# Substitutions in a nanobody against a DinB family protein

The target is a DinB family protein from Actinomycetes, or possibly one domain of it.

Target sequence: MTDPVTPEPDTKDWTHVLQHGCAECGFDPAHEVGATGRWIRSALPRWDAVLQRPDATTRPAPEVWSPTEYAAHVVDVFLLFRARLELMVADDAPADGARFDDWDQDATALARRYWERDPAEVAHELTVAGTALADAFDAVPEDRWDRVGLRSNGSVFTTATFAAYLRHDVEHHLWDVAG

Starting nanobody, numbered sequentially rather than by an antibody scheme: EVQLLESGGGLVQAGDSLRLSCAASGRTLSLDAMGWFRQAPGKEREFVAAIILIGGSTYYADSVKGRFTISRDNAKNTVYLQMNSLKPEDTAIYYCAAAKFLDPGLRYDEDPYDYWGQGTQVTVSS

Backbone model:
């Protein structure tokens, strides 16, 4: 059995949504960043419902991920963003900003074989990873929302815009799987 | 299935350095994290260091911070533990471990680790 077709790489720099919003999913960057953890927790039941669908492992087209593949991606986003957040808000974070590499999400999807993932397993991982990230955002001290993160592709975040960027990624992929 | 094979252990004097290697084989692309644990005679196994394979974040036990460095070779399925300034209390069997999913709240615990190597002996003499 051959592996499925790899979707076209997403070459768009999604950081533009932090200034302009997203017309596709309706993301509005104007949100209270202190509520980020509460928002993440509210998204978890939505993903759980998606993953219980009978067609959760079915790609709607050969070049479009299944709901389970999108959910597996979001697990990895939660894990990665928690690690990046920790770097940004650490007591010993560099004064000019924490640095982290750009992430090749398409290479990760292939390497971790998202198309083989079990929806119940992914739902469990979403809950664990998402709750941990929500807790980490809850723990951000009030004076650390302006900490800087520097992605190797040139993108610059504050803790606040990083939280908004996370929220867009999760909302956009919920939009992708609702159709 | 994942198999882990440690190497690089041995007998050294206090103050010396050693580099441990852990070669992973099998379905290694499903792994979230790899790490090192150690067990001294008569003691419980304890966390030493871990690396999260996505993003490369590293974590260390307090007893080894500043002396040990965990790293990986992205082209190989191999994780290293560089152990500098070794002390007699570092004497232990060192185990490589790997997790398919490392619960962020349990990153210092052995419970999330699904795969374990056979261990390699490190002995540090006075």
């Amino acid at each position: 059995m051959t592996d499925p077709v790899t979707p076209e790489p997403d070459t768009k720099d999604w950081t533009h949504v932090l200034q302009h919003g997203c017309a596709e999913c309706g993301f509005d960057p104007a949100h209270e960043v202190g509520a980020t953890g509460r928002w993440i927790r509210s998204a978890l039941p939505r993903w759980d419902a998606v993953l219980q669908r009978p067609d959760a492992t079915t790609r709607p087209a050969p070049e479009v991920w299944s709901p389970t593949e999108y959910a597996a991606h979001v697990v990895d986003v939660f894990l990665l963003f928690r690690a990046r957040l920790e770097l940004m808000v650490a007591d010993d974070a560099p004064a000019d900003g924490a640095r982290f590499d750009d992430w090749d999400q398409d290479a990760t999807a292939l390497a971790r074989r998202y198309w083989e993932r079990d929806p119940a397993e992914v739902a469990h991982e979403l809950t664990v990873a998402g709750t941990a990230l929500a807790d980490a955002f809850d723990a951000v001290p009030e004076d650390r929302w302006d900490r800087v993160g520097l992605r190797s592709n040139g993108s610059v975040f504050t803790t606040a815009t990083f939280a908004a960027y996370l929220r867009h990624d999760v909302e956009h992929h919920l939009w992708d799987v609702a159709g | 299935e994942v198999q882990l094979l440690e190497s690089g252990g041995g007998l050294v004097q206090a103050g010396d350095s050693l580099r441990l290697s852990c070669a992973a084989s099998g379905r290694t692309l499903s792994l979230d994290a790899m790490g090192w644990f150690r067990q001294a005679p008569g003691k419980e196994r304890e966390f030493v260091a871990a690396i999260i394979l996505i993003g490369g974040s590293t974590y260390y036990a307090d007893s080894v911070k500043g002396r040990f460095t965990i790293s990986r070779d992205n082209a190989k399925n191999t994780v290293y533990l560089q152990m500098n300034s070794l002390k007699p209390e570092d004497t232990a069997i060192y185990y490589c471990a790997a997790a398919k999913f490392l619960d962020p709240g349990l990153r210092y615990d052995e419970d999330p680790y699904d795969y374990w190597g056979q261990g390699t002996q490190v002995t540090v003499s006075s």

Every structure and effect described here is a computed prediction, not a measurement.

## p.Leu102Phe

Is the binder with p.Leu102Phe predicted to be weaker or stronger than the starting design? Weaker. The substitution puts an aromatic ring in place of a branched aliphatic side chain in the binder's CDR3. Neither version has a reliable placement on the target, so contacts cannot explain the difference. The starting design remains the incumbent, the best design so far.

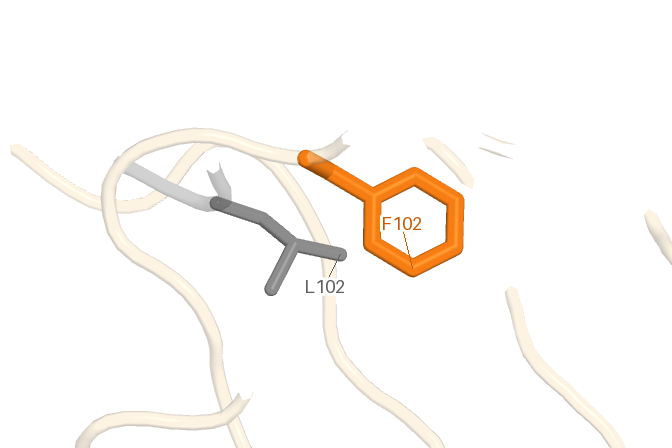
The p.Leu102Phe site, with the old side chain in gray and the new in orange; target residues, blue in these close-ups, are too distant to be drawn here. In every panel, a dashed line is a polar contact in that particular model; a bond that most other predictions lack is treated as absent in the text.

## p.Pro104Gly

Would you expect p.Pro104Gly to destabilise the binder–target complex? Yes, the complex is predicted to be less stable. Proline restrains a backbone and glycine frees it, so CDR3 may become harder to hold in one shape. That is only an inference, since neither design docks convincingly. Pro104 stays.

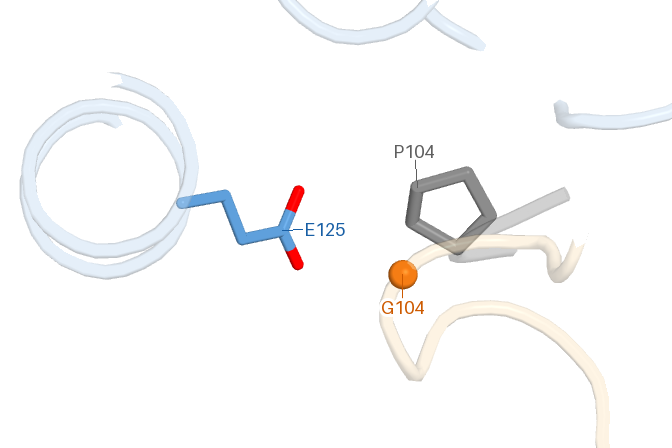
The p.Pro104Gly site near target Glu125, with the old binder laid onto the new pose.

## p.Ile54Val + p.Phe101Leu

For the p.Ile54Val + p.Phe101Leu variant, which way does predicted binding move? Upward: it improves, and a credible pose appears where there was none.

In CDR2, the binder's Val54 rests against Asp76, Trp103 and Arg112 of the target. In CDR3, Leu101 only grazes target Leu79, Val128 and Ala132. Both substitutions trim a hydrophobic side chain, which may let the loops settle, but this variant cannot separate their contributions. Both pass into the new incumbent.

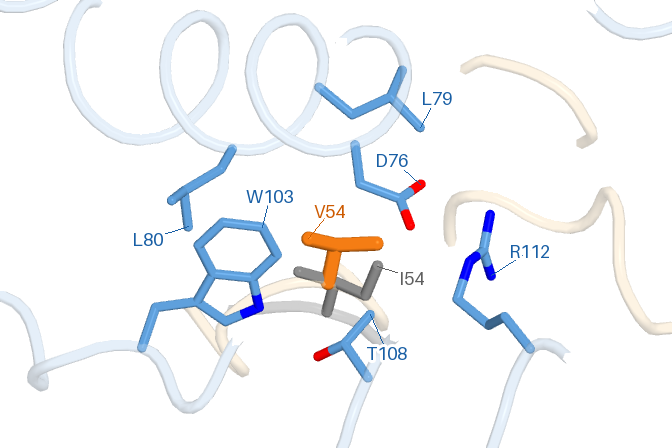
The p.Ile54Val substitution among target Asp76, Leu79, Leu80, Trp103 and Arg112.

## p.Leu101Phe + p.Asp103Ser

Is the predicted effect of p.Leu101Phe + p.Asp103Ser on affinity enhancing, neutral or detrimental? Strongly detrimental, and the pose becomes uncertain.

In the incumbent, the binder's Asp103 in CDR3 forms a salt bridge with target Arg82, which a short, uncharged serine cannot reproduce. That loss is a plausible cause, but the lightly touching Leu101 is enlarged at the same time, so neither substitution can be blamed alone. Neither is kept.

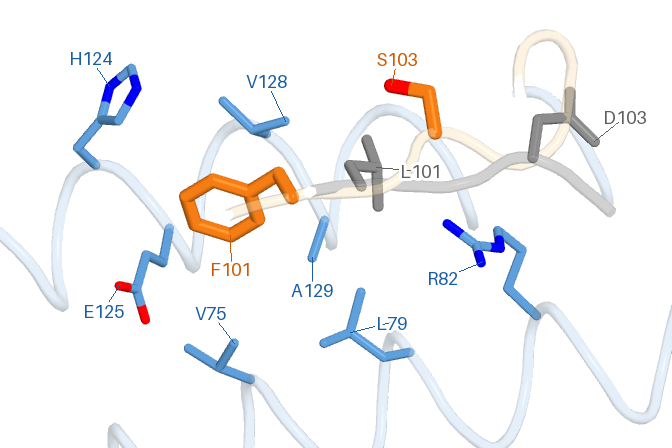
The p.Leu101Phe + p.Asp103Ser substitutions, with target residues including Leu79, Arg82, Val128 and Ala129.

## p.Ser57Thr

Would one anticipate the p.Ser57Thr variant to bind less well than the incumbent? No; much better binding is predicted.

The binder's Ser57, in CDR2, only brushes the helical target residues Ala83 and Leu87. Threonine keeps the hydroxyl, adds a methyl group and packs against Leu87. Nearby, binder Tyr59 gains a hydrogen bond to target Glu86. The extra carbon probably suits this nonpolar patch and helps seat the loop. This variant becomes the incumbent.

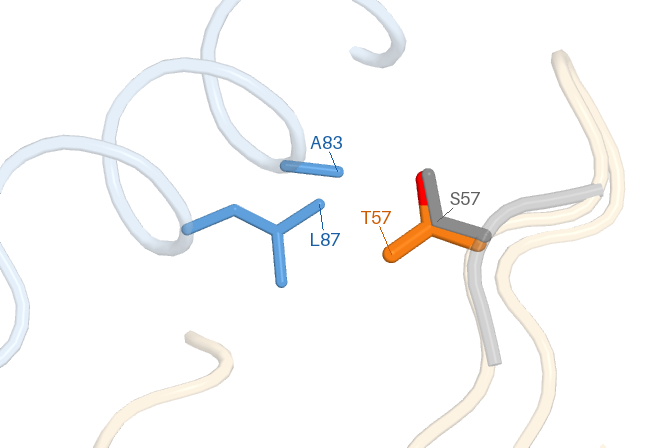
The p.Ser57Thr substitution beside target Ala83 and Leu87.

## p.Val54Ile

Would p.Val54Ile strengthen the binder's modelled grip on the target? No, it weakens it greatly.

Isoleucine meets the same target residues as valine now does: Asp76, Leu80, Trp103 and Arg112. Elsewhere, binder Asp103 stops packing against target Arg82. So small a change in contacts hardly explains the drop, though one extra carbon may crowd a snug site. Because this reversal is made alone, it suggests that valine contributed to the earlier paired gain. Val54 stays.

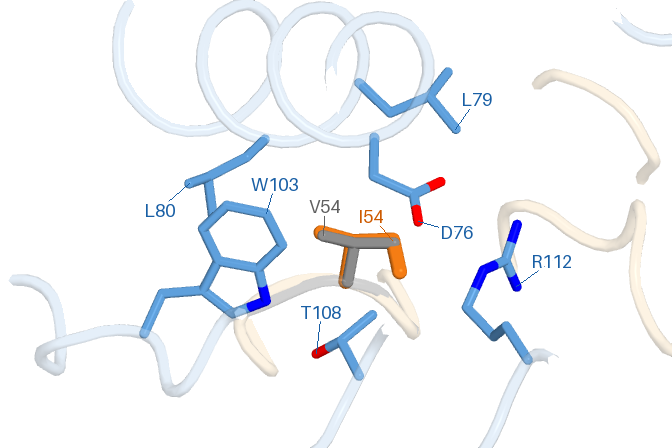
The p.Val54Ile substitution among target Asp76, Leu79, Leu80, Trp103 and Arg112.

## p.Val54Glu + p.Thr57Leu

Does p.Val54Glu + p.Thr57Leu make a weaker or a stronger binder in the prediction? A far weaker one, with no dependable pose.

Glutamate would bring a longer, negative side chain to valine's place beside target Asp76, Leu80 and Trp103, and nearby Arg112 may not compensate. Leucine would add bulk and remove the hydroxyl where Thr57 meets target Leu87. Either CDR2 substitution could be responsible, and the incumbent is unchanged.

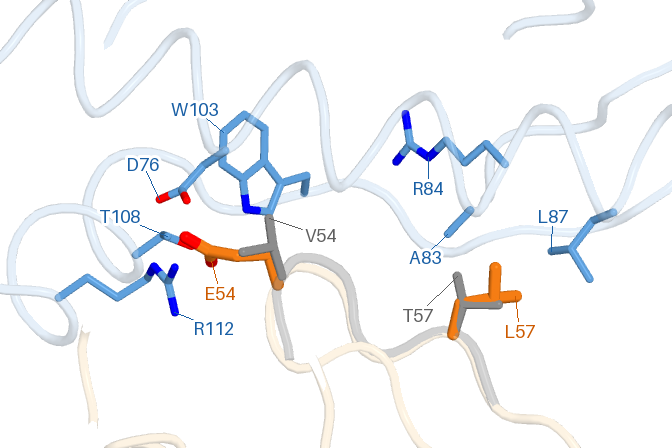
The p.Val54Glu + p.Thr57Leu variant laid onto the earlier design's pose, with target residues including Asp76, Ala83, Leu87, Trp103 and Arg112.

## p.Asp103Tyr

Would you expect p.Asp103Tyr to destabilise the complex? Yes, a large loss of stability is predicted.

The binder's Asp103 both packs against target Arg82 and pairs with its charge. Tyrosine makes only glancing contact with that arginine. An aromatic ring can stack on a guanidinium group, but here it appears to be a poor replacement for a compact carboxylate. Asp103 is retained.

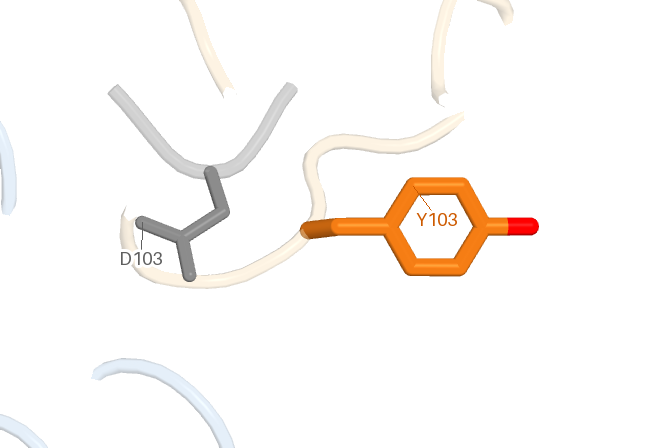
The p.Asp103Tyr site, with the old binder laid onto the new pose and no target residue close enough to be drawn.

## p.Leu102Ile

In which direction does p.Leu102Ile shift predicted binding? Neither: it stays about level.

The binder's Leu102 skims target Arg82, and isoleucine skims target Leu79 instead. Around it, binder Asp32 gains a salt bridge to target Arg112, while binder Ile52 and Val54 gain packing on Leu79. In exchange, binder Leu29 and Asp103 lose their packing on target Arg112 and Arg82 respectively, and binder Tyr59 loses its hydrogen bond to Glu86.

These gains and losses seem to cancel, and position 102 itself looks peripheral. The incumbent keeps Leu102.

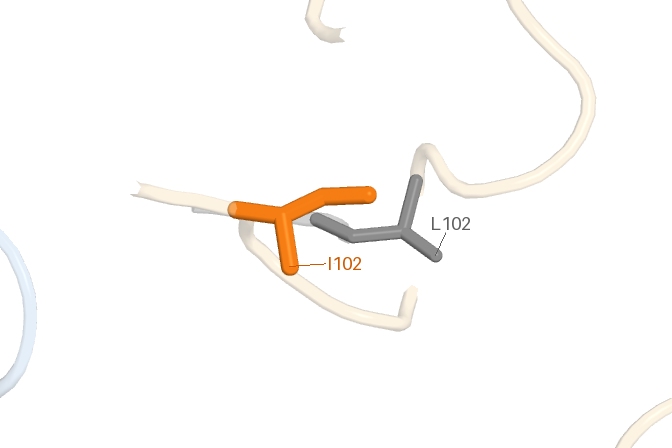
The p.Leu102Ile site, with no target residue close enough to be drawn.

## p.Asp32Val

How would you classify the predicted effect of p.Asp32Val on affinity: enhancing, neutral or detrimental? Severely detrimental, leaving no trustworthy pose.

The binder's Asp32, in CDR1, lies against target Leu79, so a hydrophobic replacement might seem a natural fit. Yet aspartate can also reach target Arg112, as the p.Leu102Ile variant shows. Valine may forfeit that attraction, or its branching next to the backbone may disturb the loop. Asp32 stays.

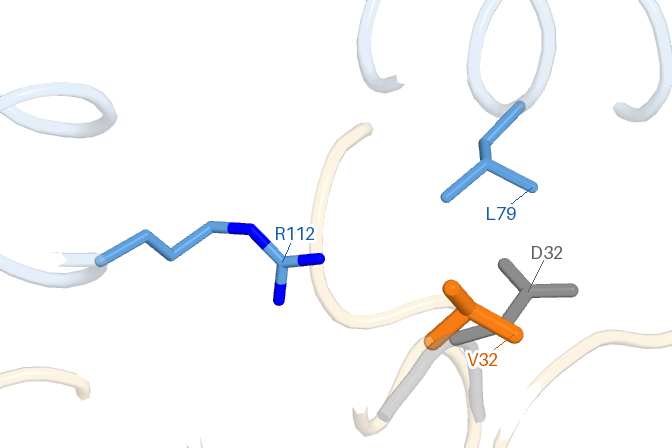
The p.Asp32Val variant laid onto the earlier design's pose, near target Leu79 and Arg112.

## p.Asp103Asn

Should the p.Asp103Asn variant be expected to bind less well than the incumbent? Yes, much weaker binding is anticipated.

Asparagine is nearly the same shape as aspartate but neutral, and the salt bridge and packing with target Arg82 give way to a hydrogen bond. Binder Pro104 gains packing on Arg82, but binder Val54 loses its packing on target Leu80, and Tyr59 its hydrogen bond to target Glu86. Together with the tyrosine result, this points to the negative charge as what matters. The substitution is dropped.

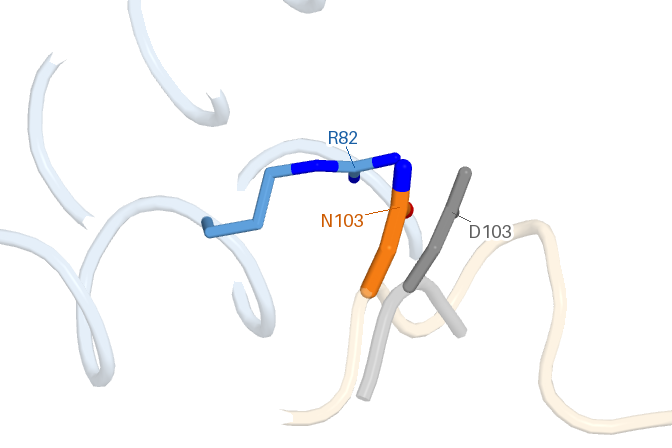
The p.Asp103Asn substitution beside target Arg82.

## p.Val54Ile + p.Asp103Arg

Would p.Val54Ile + p.Asp103Arg tighten the predicted grip? No, it loosens it sharply, and the binder has no clear placement.

Arginine at binder position 103 would face target Arg82 with a like charge in place of a salt bridge. Isoleucine again enlarges the side chain beside target Asp76, Leu80, Trp103 and Arg112. Since p.Val54Ile is very costly alone, the harm from the charge reversal cannot be judged separately. Neither goes forward.

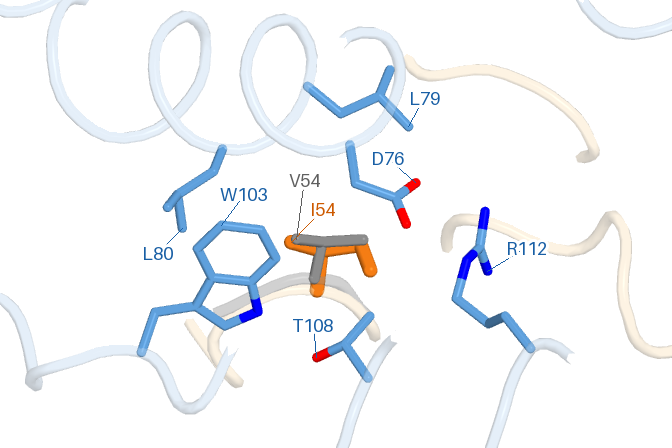
The p.Val54Ile substitution in this variant, among target Asp76, Leu79, Leu80, Trp103 and Arg112.

## p.Val54Phe

Weaker or stronger: what is predicted for the binder with p.Val54Phe? Much weaker, and the pose is no longer well defined.

Phenylalanine might seem a good partner for target Trp103, but valine already touches that ring along with Asp76, Leu80 and Arg112. With isoleucine also disfavored, the simplest inference is that the site has little spare room, even for a hydrophobic group. The incumbent keeps Val54.

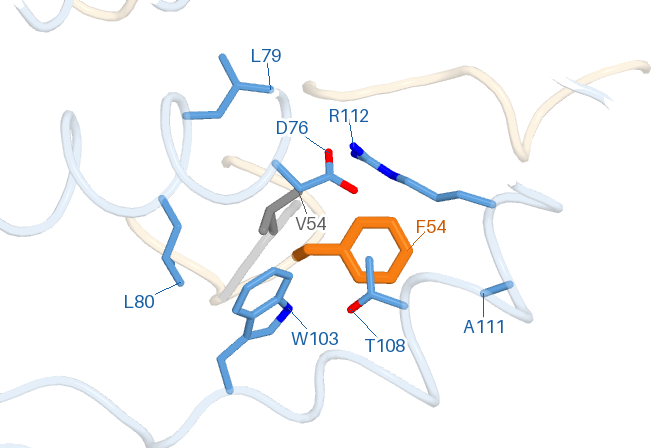
The p.Val54Phe substitution with target residues including Asp76, Leu80, Trp103, Ala111 and Arg112.

## p.Asp32Thr

Is p.Asp32Thr likely to destabilise the complex? Yes, heavily so in the prediction, which offers no convincing pose.

Threonine is more polar than valine, yet it too is a poor stand-in for the aspartate that rests on target Leu79. Both replacements lack the charge and both branch next to the backbone, so the results cannot tell an electrostatic cause from a change in CDR1 shape. Asp32 is retained.

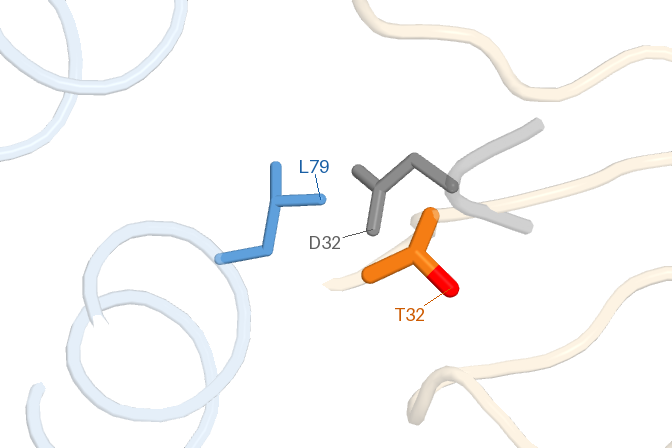
The p.Asp32Thr substitution near target Leu79.

## p.Leu31Tyr

For the p.Leu31Tyr variant, does computed binding go up, down or nowhere? Down: it deteriorates.

This CDR1 residue hydrogen-bonds to target Arg112 through its backbone, and tyrosine preserves that bond. The changes lie elsewhere. Binder Leu29 loses its backbone hydrogen bond to Arg112, Val54 its packing on Arg112, and Asp103 its packing on target Arg82. Binder Leu101 gains contact with target Leu79 and Glu125, and Pro104 with Arg82.

The bulkier ring may shift the binder so that it holds Arg112 less well. Leu31 stays.

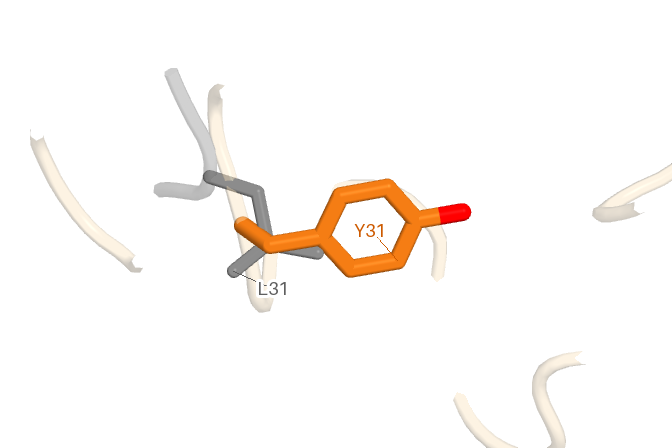
The p.Leu31Tyr site, with no target residue close enough to be drawn.

## p.Leu101Phe

Enhancing, neutral or detrimental: what is the predicted effect of p.Leu101Phe on affinity? Enhancing.

In the incumbent, binder Leu101 packs against target Arg82 and Val128. Phenylalanine spreads over Leu79, Val128, Ala129 and Ala132, a nonpolar helical surface that plausibly suits a broad ring. Binder Tyr59 trades its hydrogen bond to target Glu86 for packing there and a hydrogen bond to the backbone of Ala83. The gain comes even though binder Leu29 loses its hold on target Arg112 and framework Asp62 approaches the like-charged target Asp92.

This suggests that serine was the liability in p.Leu101Phe + p.Asp103Ser, although that variant also lacked Thr57. Phe101, the starting residue, returns in the new incumbent.

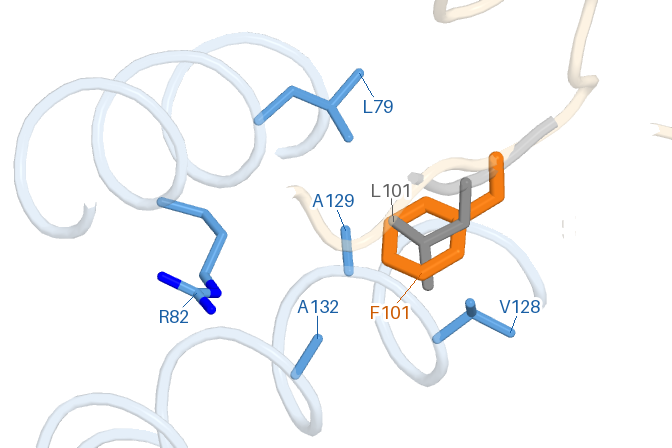
The p.Leu101Phe substitution with target Leu79, Arg82, Val128, Ala129 and Ala132.

## p.Gly55Phe

Would one anticipate poorer binding from the p.Gly55Phe variant than from the incumbent? Yes, far poorer binding is predicted, without a reliable pose.

The binder's Gly55, in CDR2, lightly touches target Leu80 and Trp103. Light contact need not mean free space: a ring could collide with the target, or the loop may need a backbone conformation that glycine adopts most easily. Gly55 stays.

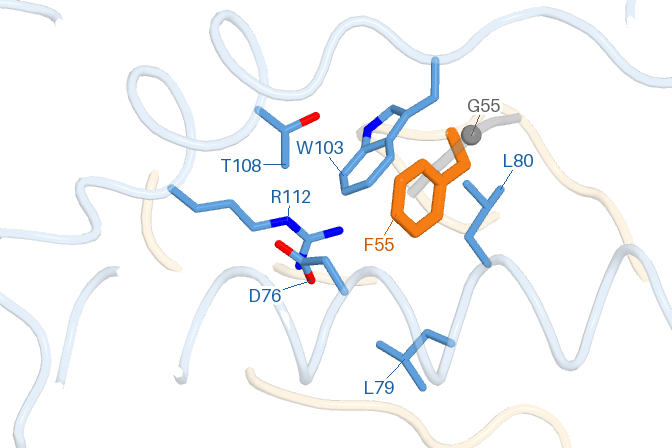
The p.Gly55Phe substitution with target residues including Asp76, Leu80, Trp103 and Arg112.

## p.Tyr59Val

Would p.Tyr59Val give the binder a firmer predicted hold on the target? No, the hold is much weaker and the placement becomes uncertain.

The binder's Tyr59, in CDR2, lies along target Ala83, Glu86 and Leu87 and hydrogen-bonds to the backbone of Ala83. Valine has neither the reach nor the hydroxyl, so it probably gives up both the packing and the polar anchor. The incumbent keeps Tyr59.

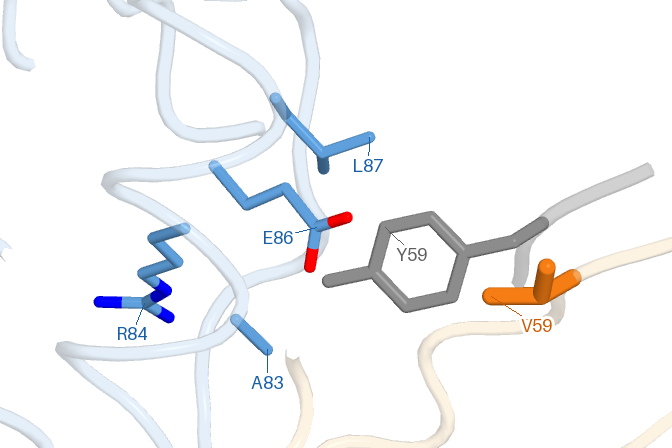
The p.Tyr59Val substitution beside target Ala83, Arg84, Glu86 and Leu87.

## The best design and what the target favors

The best design is the incumbent formed when Phe101 is restored. It differs from the start only by p.Ile54Val + p.Ser57Thr, yet it has a confidently modelled interface and far better predicted binding.

Final sequence: EVQLLESGGGLVQAGDSLRLSCAASGRTLSLDAMGWFRQAPGKEREFVAAIILVGGTTYYADSVKGRFTISRDNAKNTVYLQMNSLKPEDTAIYYCAAAKFLDPGLRYDEDPYDYWGQGTQVTVSS

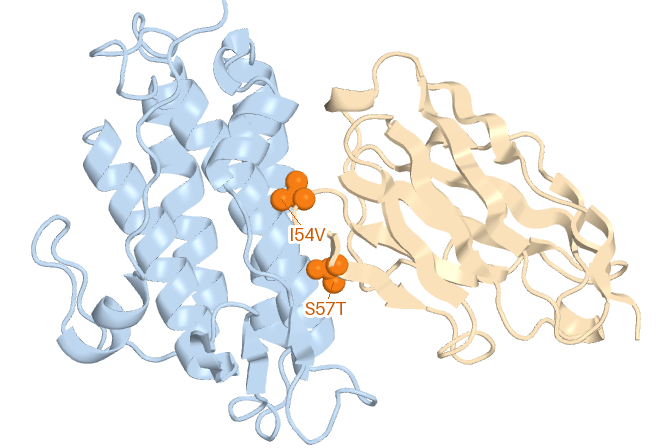
The whole final complex, with the target in pale blue, the binder in pale orange and the side chains that differ from the start as orange spheres.

The predictions favor closely fitted side chains on a largely helical target surface. In CDR2, they favor a small hydrophobic valine at 54 against target Asp76, Trp103 and Arg112, with glycine beside it at 55. Threonine at 57 and tyrosine at 59 cover target Ala83 and Leu87, with the tyrosine also supplying a hydrogen bond.

In CDR3, they favor an aromatic ring at 101 over target Leu79, Val128, Ala129 and Ala132, and a negative charge at 103 facing target Arg82. Binder Pro104 packs on target Arg82 and Glu86, while position 102 tolerates isoleucine as well as leucine. In CDR1, they favor aspartate at 32 against target Leu79 and leucine at 31, whose backbone bonds to target Arg112. The final model also pairs binder Arg107 with target Glu86 and binder Lys65 with target Asp92, though no variant tests those salt bridges.

The changes to avoid, on these predictions, are added bulk at binder positions 31, 54 and 55, loss of the aspartate at 32 or 103, and a short side chain in place of Tyr59.